# Side-chain preferences of a minibinder for a STAS domain protein

The target was a STAS domain-containing protein from a Planctomycetaceae bacterium.

Target sequence: MADKDLVTTEVVDGVTILSFSANQVSLTESVMPLVSSAFLAAADADPPKVVLDMGNVAFFSSSFIEVMFRLWNRINKCENSGFAISGLNAYCKEILEVTNLTTVWNVYSTRDEAVAALRDA

Starting binder sequence: PSPEDYQIVKEAKEVIARLQKKVDNGDEITEDNINEALKYFKKLVDLLLKFIRELKKVKPGSKEAKEIIAMLRDLDKEIKKIIVVIIQLLQ

In silico complex, binder last:
Amino acid sequence: MADKDLVTTEVVDGVTILSFSANQVSLTESVMPLVSSAFLAAADADPPKVVLDMGNVAFFSSSFIEVMFRLWNRINKCENSGFAISGLNAYCKEILEVTNLTTVWNVYSTRDEAVAALRDA
Amino acid sequence: PSPEDYQIVKEAKEVIARLQKKVDNGDEITEDNINEALKYFKKLVDLLLKFIRELKKVKPGSKEAKEIIAMLRDLDKEIKKIIVVIIQLLQ
């Protein structure tokens, strides 16, 4: 069951952290409108420094990759912006590697590392 | 791989070439252009993941395995190209 609280937003040291409230979330077509809406709202931060914490995500579809592209695009149009991903499990990390997206986006093991990277940038 | 799978790759190659030409020529980029690129990116990724799974089900070194590996190589090449196109369109 998807609801509007699936995506959790918090701010730490000027960095917006997007995460998921349910354990072992599958980011598939059924939740994509909710996820997309929440993600684009996070890009409205000033400046938009966003960490996407994937720690609770078991799987994601190619549609979620599109949502990440659109979030990243909106963030990149702003000065002093930043985008980082953290907490990928082995399967999700492999998806980004085989699709060559680890050359586009910075991936960190933990949210603290990702936050520090964007705070100090 | 099915005829439908090969058709998706053929269409993706055509879209990539057309959109790359628009970028190279400095043409105005519309939201429809971006949506089209992302649509085919998703299709290529879905095929890549499908054939990664299929490869695990076939005998290593078989004719089927070799065909899947060739498809995966083609998909990898096109995915890299369409990522570059998407980044350029978003500029």

All structures and binding outcomes described here were computed, and none was measured.

## The binder's second and third helices

The first design carried Asn35Val and Ile52Tyr in binder helix 2 and Ile87Ser in helix 3. Asn35 had hydrogen-bonded to the target's Arg70, Ile52 had met its Val98, and Ile87 its Trp72 and Val104. Binding was predicted to be impaired. Tyr52 gained a hydrogen bond to target Glu94, but Ser87 only grazed the surface, and Arg70 lost both that asparagine partner and its salt bridge with binder Glu31. These losses probably outweighed the gain.

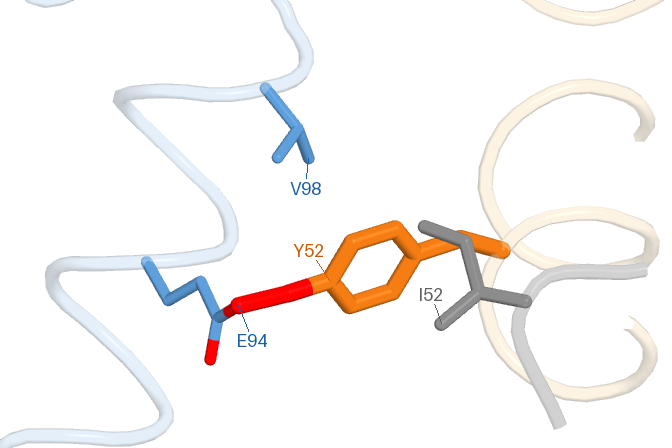
Ile52Tyr beside Glu94 and Val98, with the old side chain gray, the new one orange and target residues blue. Only one of the repeated predictions is pictured each time, with dashes for its possible hydrogen bonds; the text follows the consensus of the predictions, so the two can differ.

The starting sequence remained the baseline for Glu31Asp, Leu48Ser and Leu90Lys, at positions that had contacted target Arg70, Val98 and Asn73, respectively. This design was also predicted to impair binding. Lys90 shifted to target Trp72, while Asp31 and Ser48 held no lasting contacts, perhaps because both were too short.

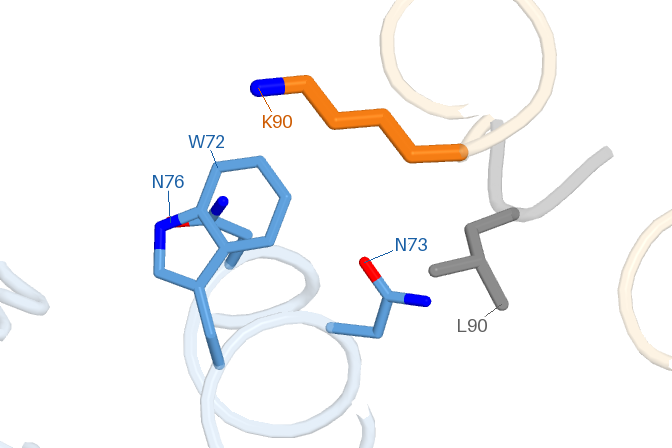
Leu90Lys near target Trp72, Asn73 and Asn76.

Next, Lys42Asp and Ile86Thr accompanied Leu90Lys. Lys42 had lain along target Ser62 and Ser63 and formed a salt bridge with Glu66, while Ile86 had touched target Phe69. The prediction was a severe impairment of binding, and the binder could not be placed reliably. Repulsion between Asp42 and Glu66 was one plausible cause.

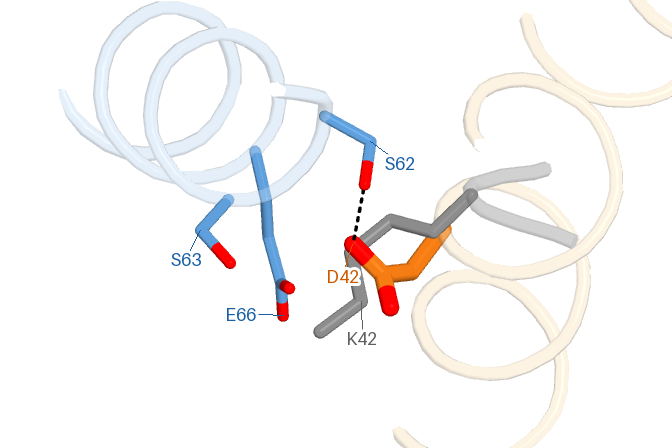
Lys42Asp with target Ser62, Ser63 and Glu66.

Ile34Asp, Phe41Val and Ile86Ser changed a residue without a regular partner and two that covered target Phe69; Phe41 had also reached Ile65 and Leu101. The design was predicted to impair binding greatly. Its position on the target was again uncertain, possibly because smaller side chains left this hydrophobic patch poorly covered.

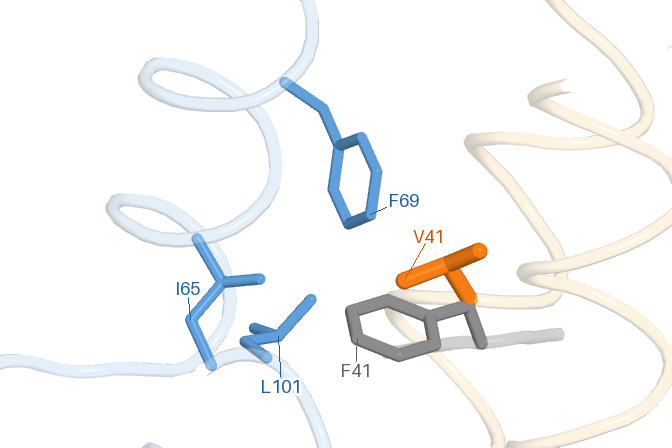
Phe41Val with target Ile65, Phe69 and Leu101.

Phe41Trp enlarged the ring at that patch, together with Ile34Ala and Asp76Lys, where Asp76 had only brushed target Val98. Impaired binding was predicted. Ala34 and Lys76 made little or no contact, like their predecessors. Trp41 exchanged target Leu101 for Glu66, and binder Leu38 left Arg70, suggesting that the larger ring fitted differently.

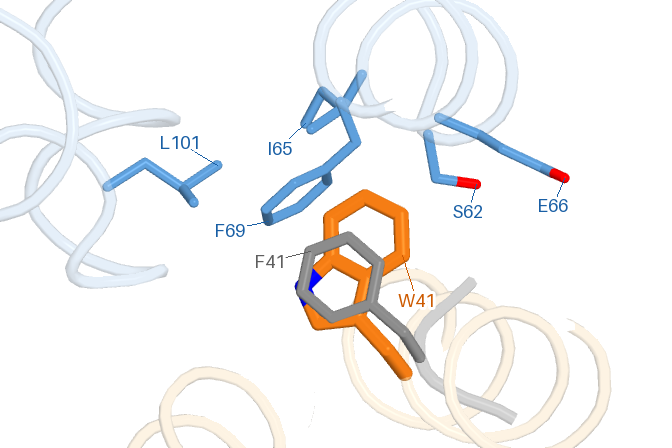
Phe41Trp among target Ser62, Ile65, Glu66, Phe69 and Leu101.

## The target surface around Glu66, Phe69 and Arg70

Lys42Arg, Ile79Gln and Leu90Met replaced the binder's partners for target Glu66, Thr99 and Asn73. The combination was predicted to improve binding greatly and became the baseline. Arg42 formed salt bridges with target Glu29 and Glu66, Gln79 hydrogen-bonded to the Thr99 backbone, and Met90 reached Phe69 as well as Asn73. Each mutation offered a plausible gain, but their contributions could not be separated.

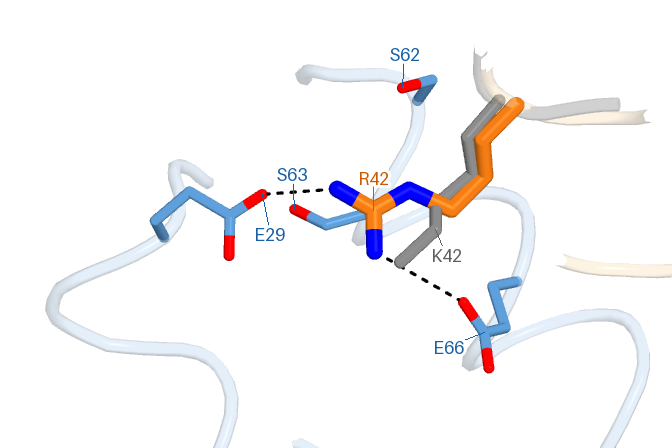
Lys42Arg with target Glu29, Ser62, Ser63 and Glu66.

Leu38Phe alone altered the helix 2 residue lying against target Glu66, Phe69 and Arg70. It was predicted to improve binding and was carried forward. Phe38 kept the same partners, which its flat ring probably covered more fully. Binder Leu49, Gln79 and Ile87 gained packing against target Ile95, Thr99 and Phe69, respectively, while Arg42 lost its packing against Glu66 but kept their salt bridge.

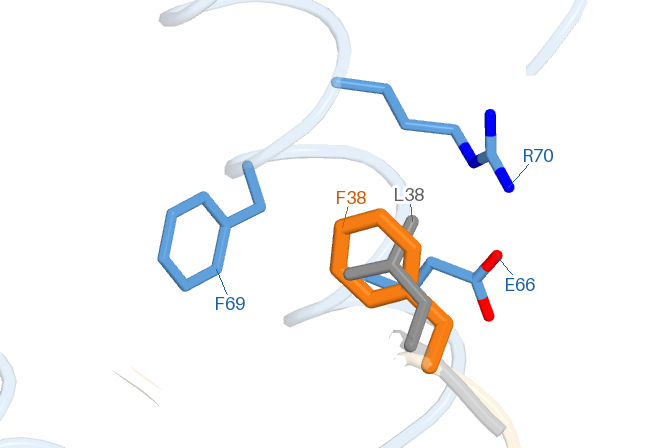
Leu38Phe with target Glu66, Phe69 and Arg70.

The new ring was changed by Phe38Trp, alongside Val45Ile and Lys80Val. Val45 had touched target Ser62 and Thr99, and Lys80 had touched Asn100. A large impairment of binding was predicted. Trp38 retained its partners and Ile45 added target Ile65, but Val80 scarcely reached Asn100 and binder Asn35 lost its bond to Arg70. The extra bulk may have displaced helix 2.

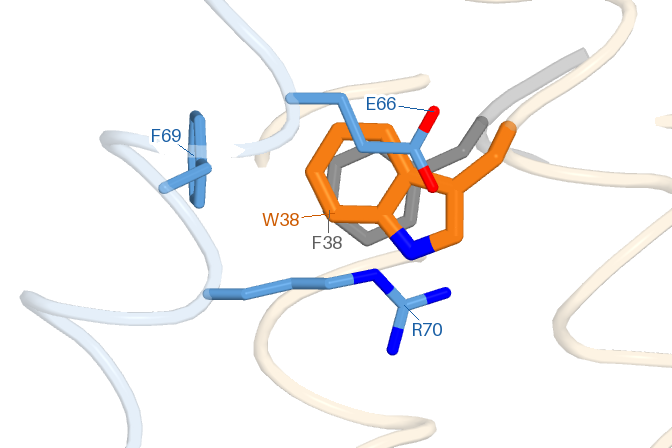
Phe38Trp with target Glu66, Phe69 and Arg70.

Phe38Met and Arg42Asn changed both residues facing target Glu66, and Arg53Met removed a faint contact with target Tyr91. These mutations were predicted to impair binding substantially. Met38 missed Arg70, Met53 found no regular partner, and Asn42 offered Glu66 a neutral hydrogen bond, probably a poor substitute for a salt bridge.

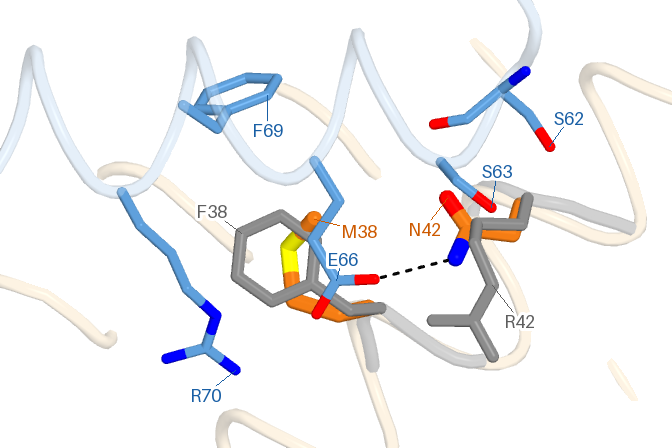
Phe38Met and Arg42Asn with target Ser62, Ser63, Glu66, Phe69 and Arg70.

Phe38Val, Phe41Val and Ile83Met all replaced neighbors of target Phe69; Ile83 had also met Asn100 and Leu101. Binding was predicted to be impaired. Met83 exchanged Asn100 for Val104, and binder Arg42 gained polar bonds to target Glu29 and Ser62. However, Val38 kept only Glu66 and Val41 hardly reached Ile65 or Phe69, so the valines were probably too small.

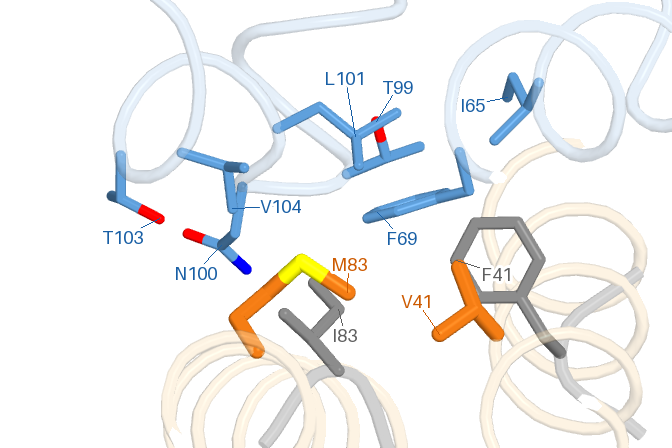
Ile83Met and Phe41Val near target Ile65, Phe69, Asn100, Leu101 and Val104.

## The target's Ile95 to Asn100 segment

Leu48Tyr and Ile83Val, at positions then touching target Thr99 and Asn100, were combined with Phe38Tyr at the ring beside Phe69. The design was predicted to impair binding markedly. Tyr38 kept its partners, but Tyr48 moved to Val98 and Val83 lost Asn100. Binder Ile52 left Val98, and the hydrogen bonds from binder Asp76 to Asn100 and Gln79 to Thr99 disappeared. Tyr48 may have crowded this segment.

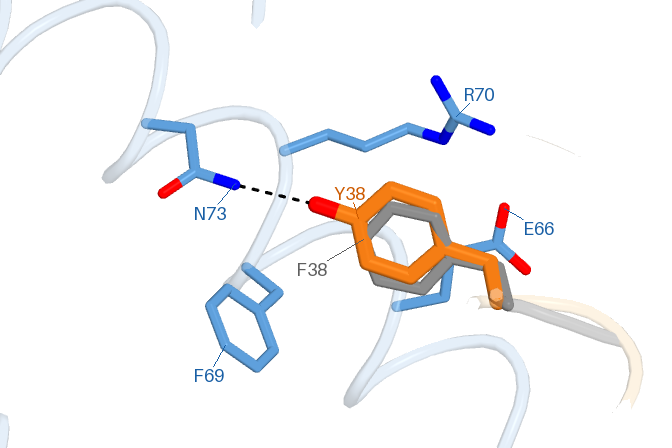
Phe38Tyr with target Glu66, Phe69, Arg70 and Asn73.

Asn35Lys, Leu49Glu and Gln79Lys placed charges where the binder had met target Arg70, Ile95 and Thr99. Predicted binding was strongly impaired. Lys79 bonded to the Val98 backbone instead of that of Thr99, while Lys35 and Glu49 made only glancing contacts, and binder Phe41 left Phe69. Lysine probably suited the positive Arg70 poorly, as did glutamate the nonpolar Ile95.

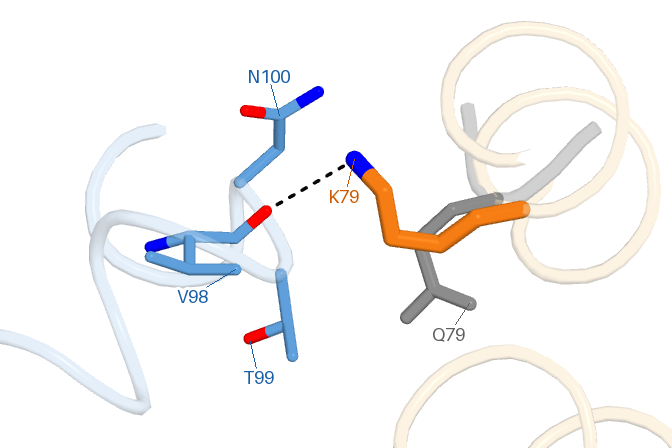
Gln79Lys with target Val98, Thr99 and Asn100.

Leu48Ile, Leu49Val and Ile52Val altered the helix 2 residues resting against target Thr99, Ile95 and Val98. Together they were predicted to improve binding, and this design became the baseline. Those contacts all survived, and Ile48 also reached Val98. Compact, branched side chains may have let the helix sit more snugly.

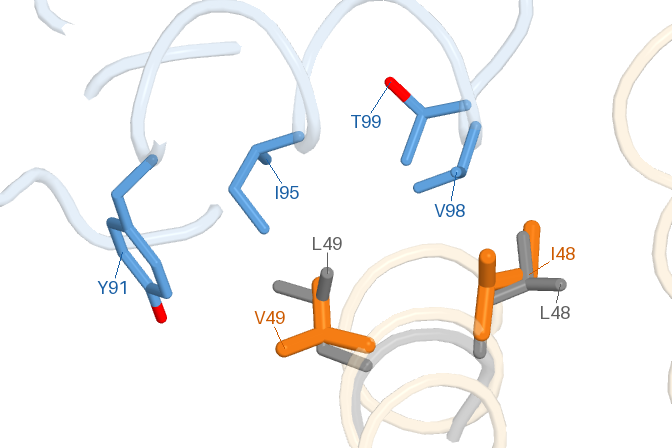
Leu48Ile and Leu49Val with target Tyr91, Ile95, Val98 and Thr99.

## The Phe69 patch and surrounding positions

Phe38Asn and Ile87Trp replaced residues touching target Phe69 and, for Ile87, Trp72, while Val49Ile changed the partner of Ile95. The prediction was for greatly impaired binding. Ile49 kept its contact, but Asn38 met only Arg70 and Trp87 merely skimmed the surface. Binder Glu31 and Asn35 both released Arg70. Uncovering Phe69 probably contributed.

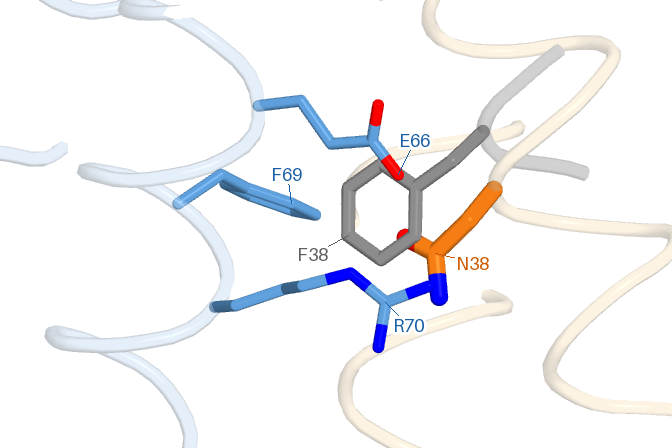
Phe38Asn with target Glu66, Phe69 and Arg70.

Phe38Gln removed the ring spanning target Glu66, Phe69 and Arg70 with no accompanying mutation. This alone was predicted to impair binding severely. Gln38 retained only Glu66. A salt bridge from binder Arg42 to target Glu29 did not compensate, suggesting that nonpolar cover of Phe69 and the Arg70 side chain mattered more.

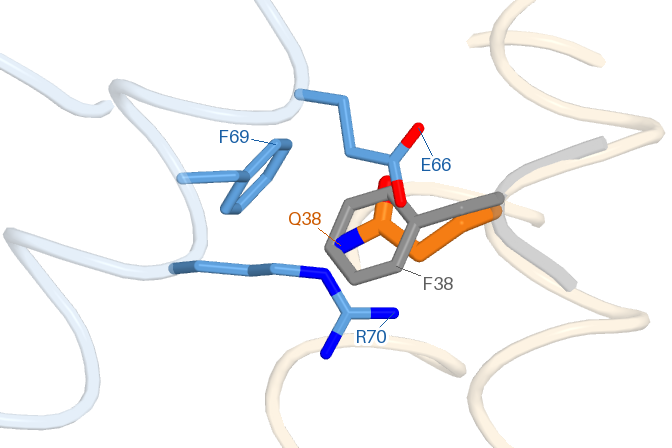
Phe38Gln with target Glu66, Phe69 and Arg70.

Arg42Glu reversed the charge paired with target Glu66. It came with Lys80Tyr, at the Asn100 contact, and Met90Phe, at a residue touching target Asn73 and making a backbone hydrogen bond with Lys77. Binding was predicted to be heavily impaired. Tyr80 lost its partner and Phe90 kept only Asn73. Glu42 sat close to Glu66, making repulsion a likely factor.

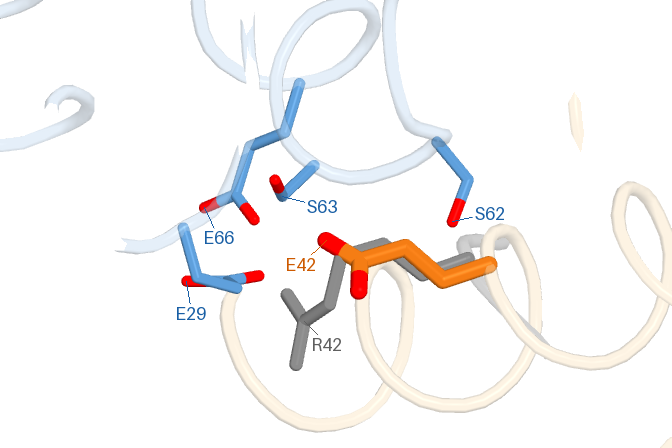
Arg42Glu with target Glu29, Ser62, Ser63 and Glu66.

Glu64Arg reversed a charge in helix 3 that had no regular target partner. It was predicted to leave binding essentially unchanged, and the baseline stood. Arg64 likewise stayed clear of the target, which probably made its charge unimportant.

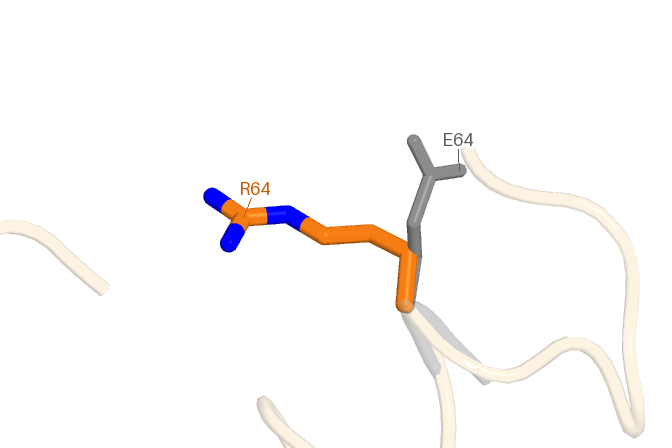
Glu64Arg, with no target residue near enough to be drawn.

Glu31Ile, Ile34Met and Ile86Val changed the salt-bridge partner of target Arg70, a residue brushing Arg70, and a neighbor of Phe69. The set was predicted to impair binding. Met34 and Val86 kept the earlier contacts, whereas Ile31 made none, so the missing salt bridge was the likeliest cause.

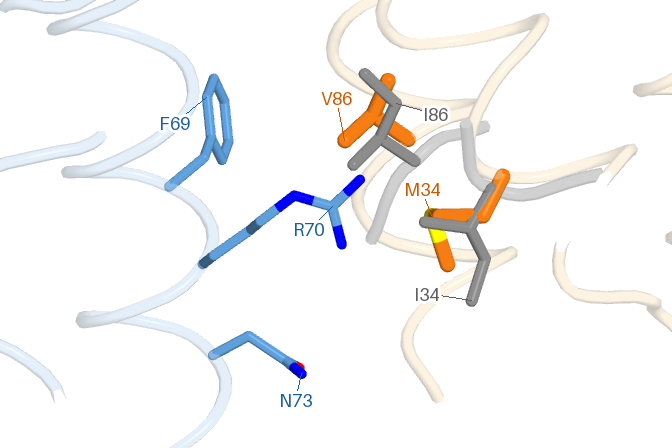
Ile86Val and Ile34Met near target Phe69, Arg70 and Asn73.

## What the predictions favored

The best design combined Leu38Phe, Lys42Arg, Leu48Ile, Leu49Val, Ile52Val, Ile79Gln and Leu90Met. Its interface was modelled with confidence, and it was predicted to improve binding greatly over the starting sequence.

Final binder sequence: PSPEDYQIVKEAKEVIARLQKKVDNGDEITEDNINEAFKYFRKLVDLIVKFVRELKKVKPGSKEAKEIIAMLRDLDKEQKKIIVVIIQLMQ

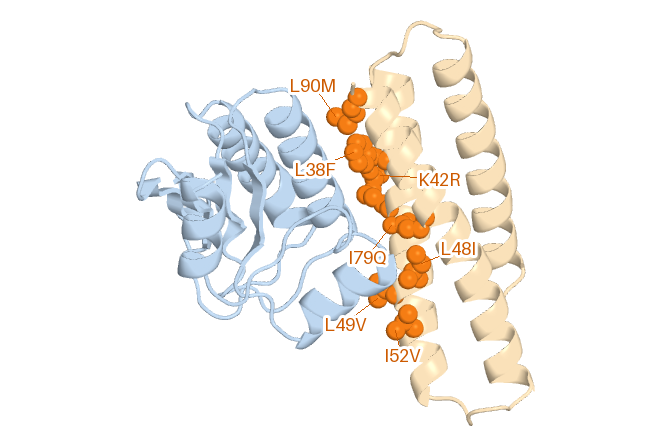
The final complex, with the target pale blue, the binder pale orange and side chains differing from the start as orange spheres.

The predictions favored hydrophobic cover for target Phe69, supplied by binder Phe38 and Phe41 and isoleucines at 83, 86 and 87. Only the preference at 38 was isolated by single mutations; the rest were inferred from combinations and modelled contacts. Compact aliphatic residues at binder positions 45, 48, 49 and 52 suited the surface around target Ile95, Val98 and Thr99.

Around this core, the predictions favored a positive residue at binder position 42 for target Glu66, Glu31 and Asn35 for target Arg70, Gln79 for the Thr99 backbone, Lys80 beside Asn100 and Met90 beside Asn73. They argued against acids at 42 or 49, lysine at 35, small or polar replacements around Phe69, and tryptophan or tyrosine at 38, 41, 48 or 87.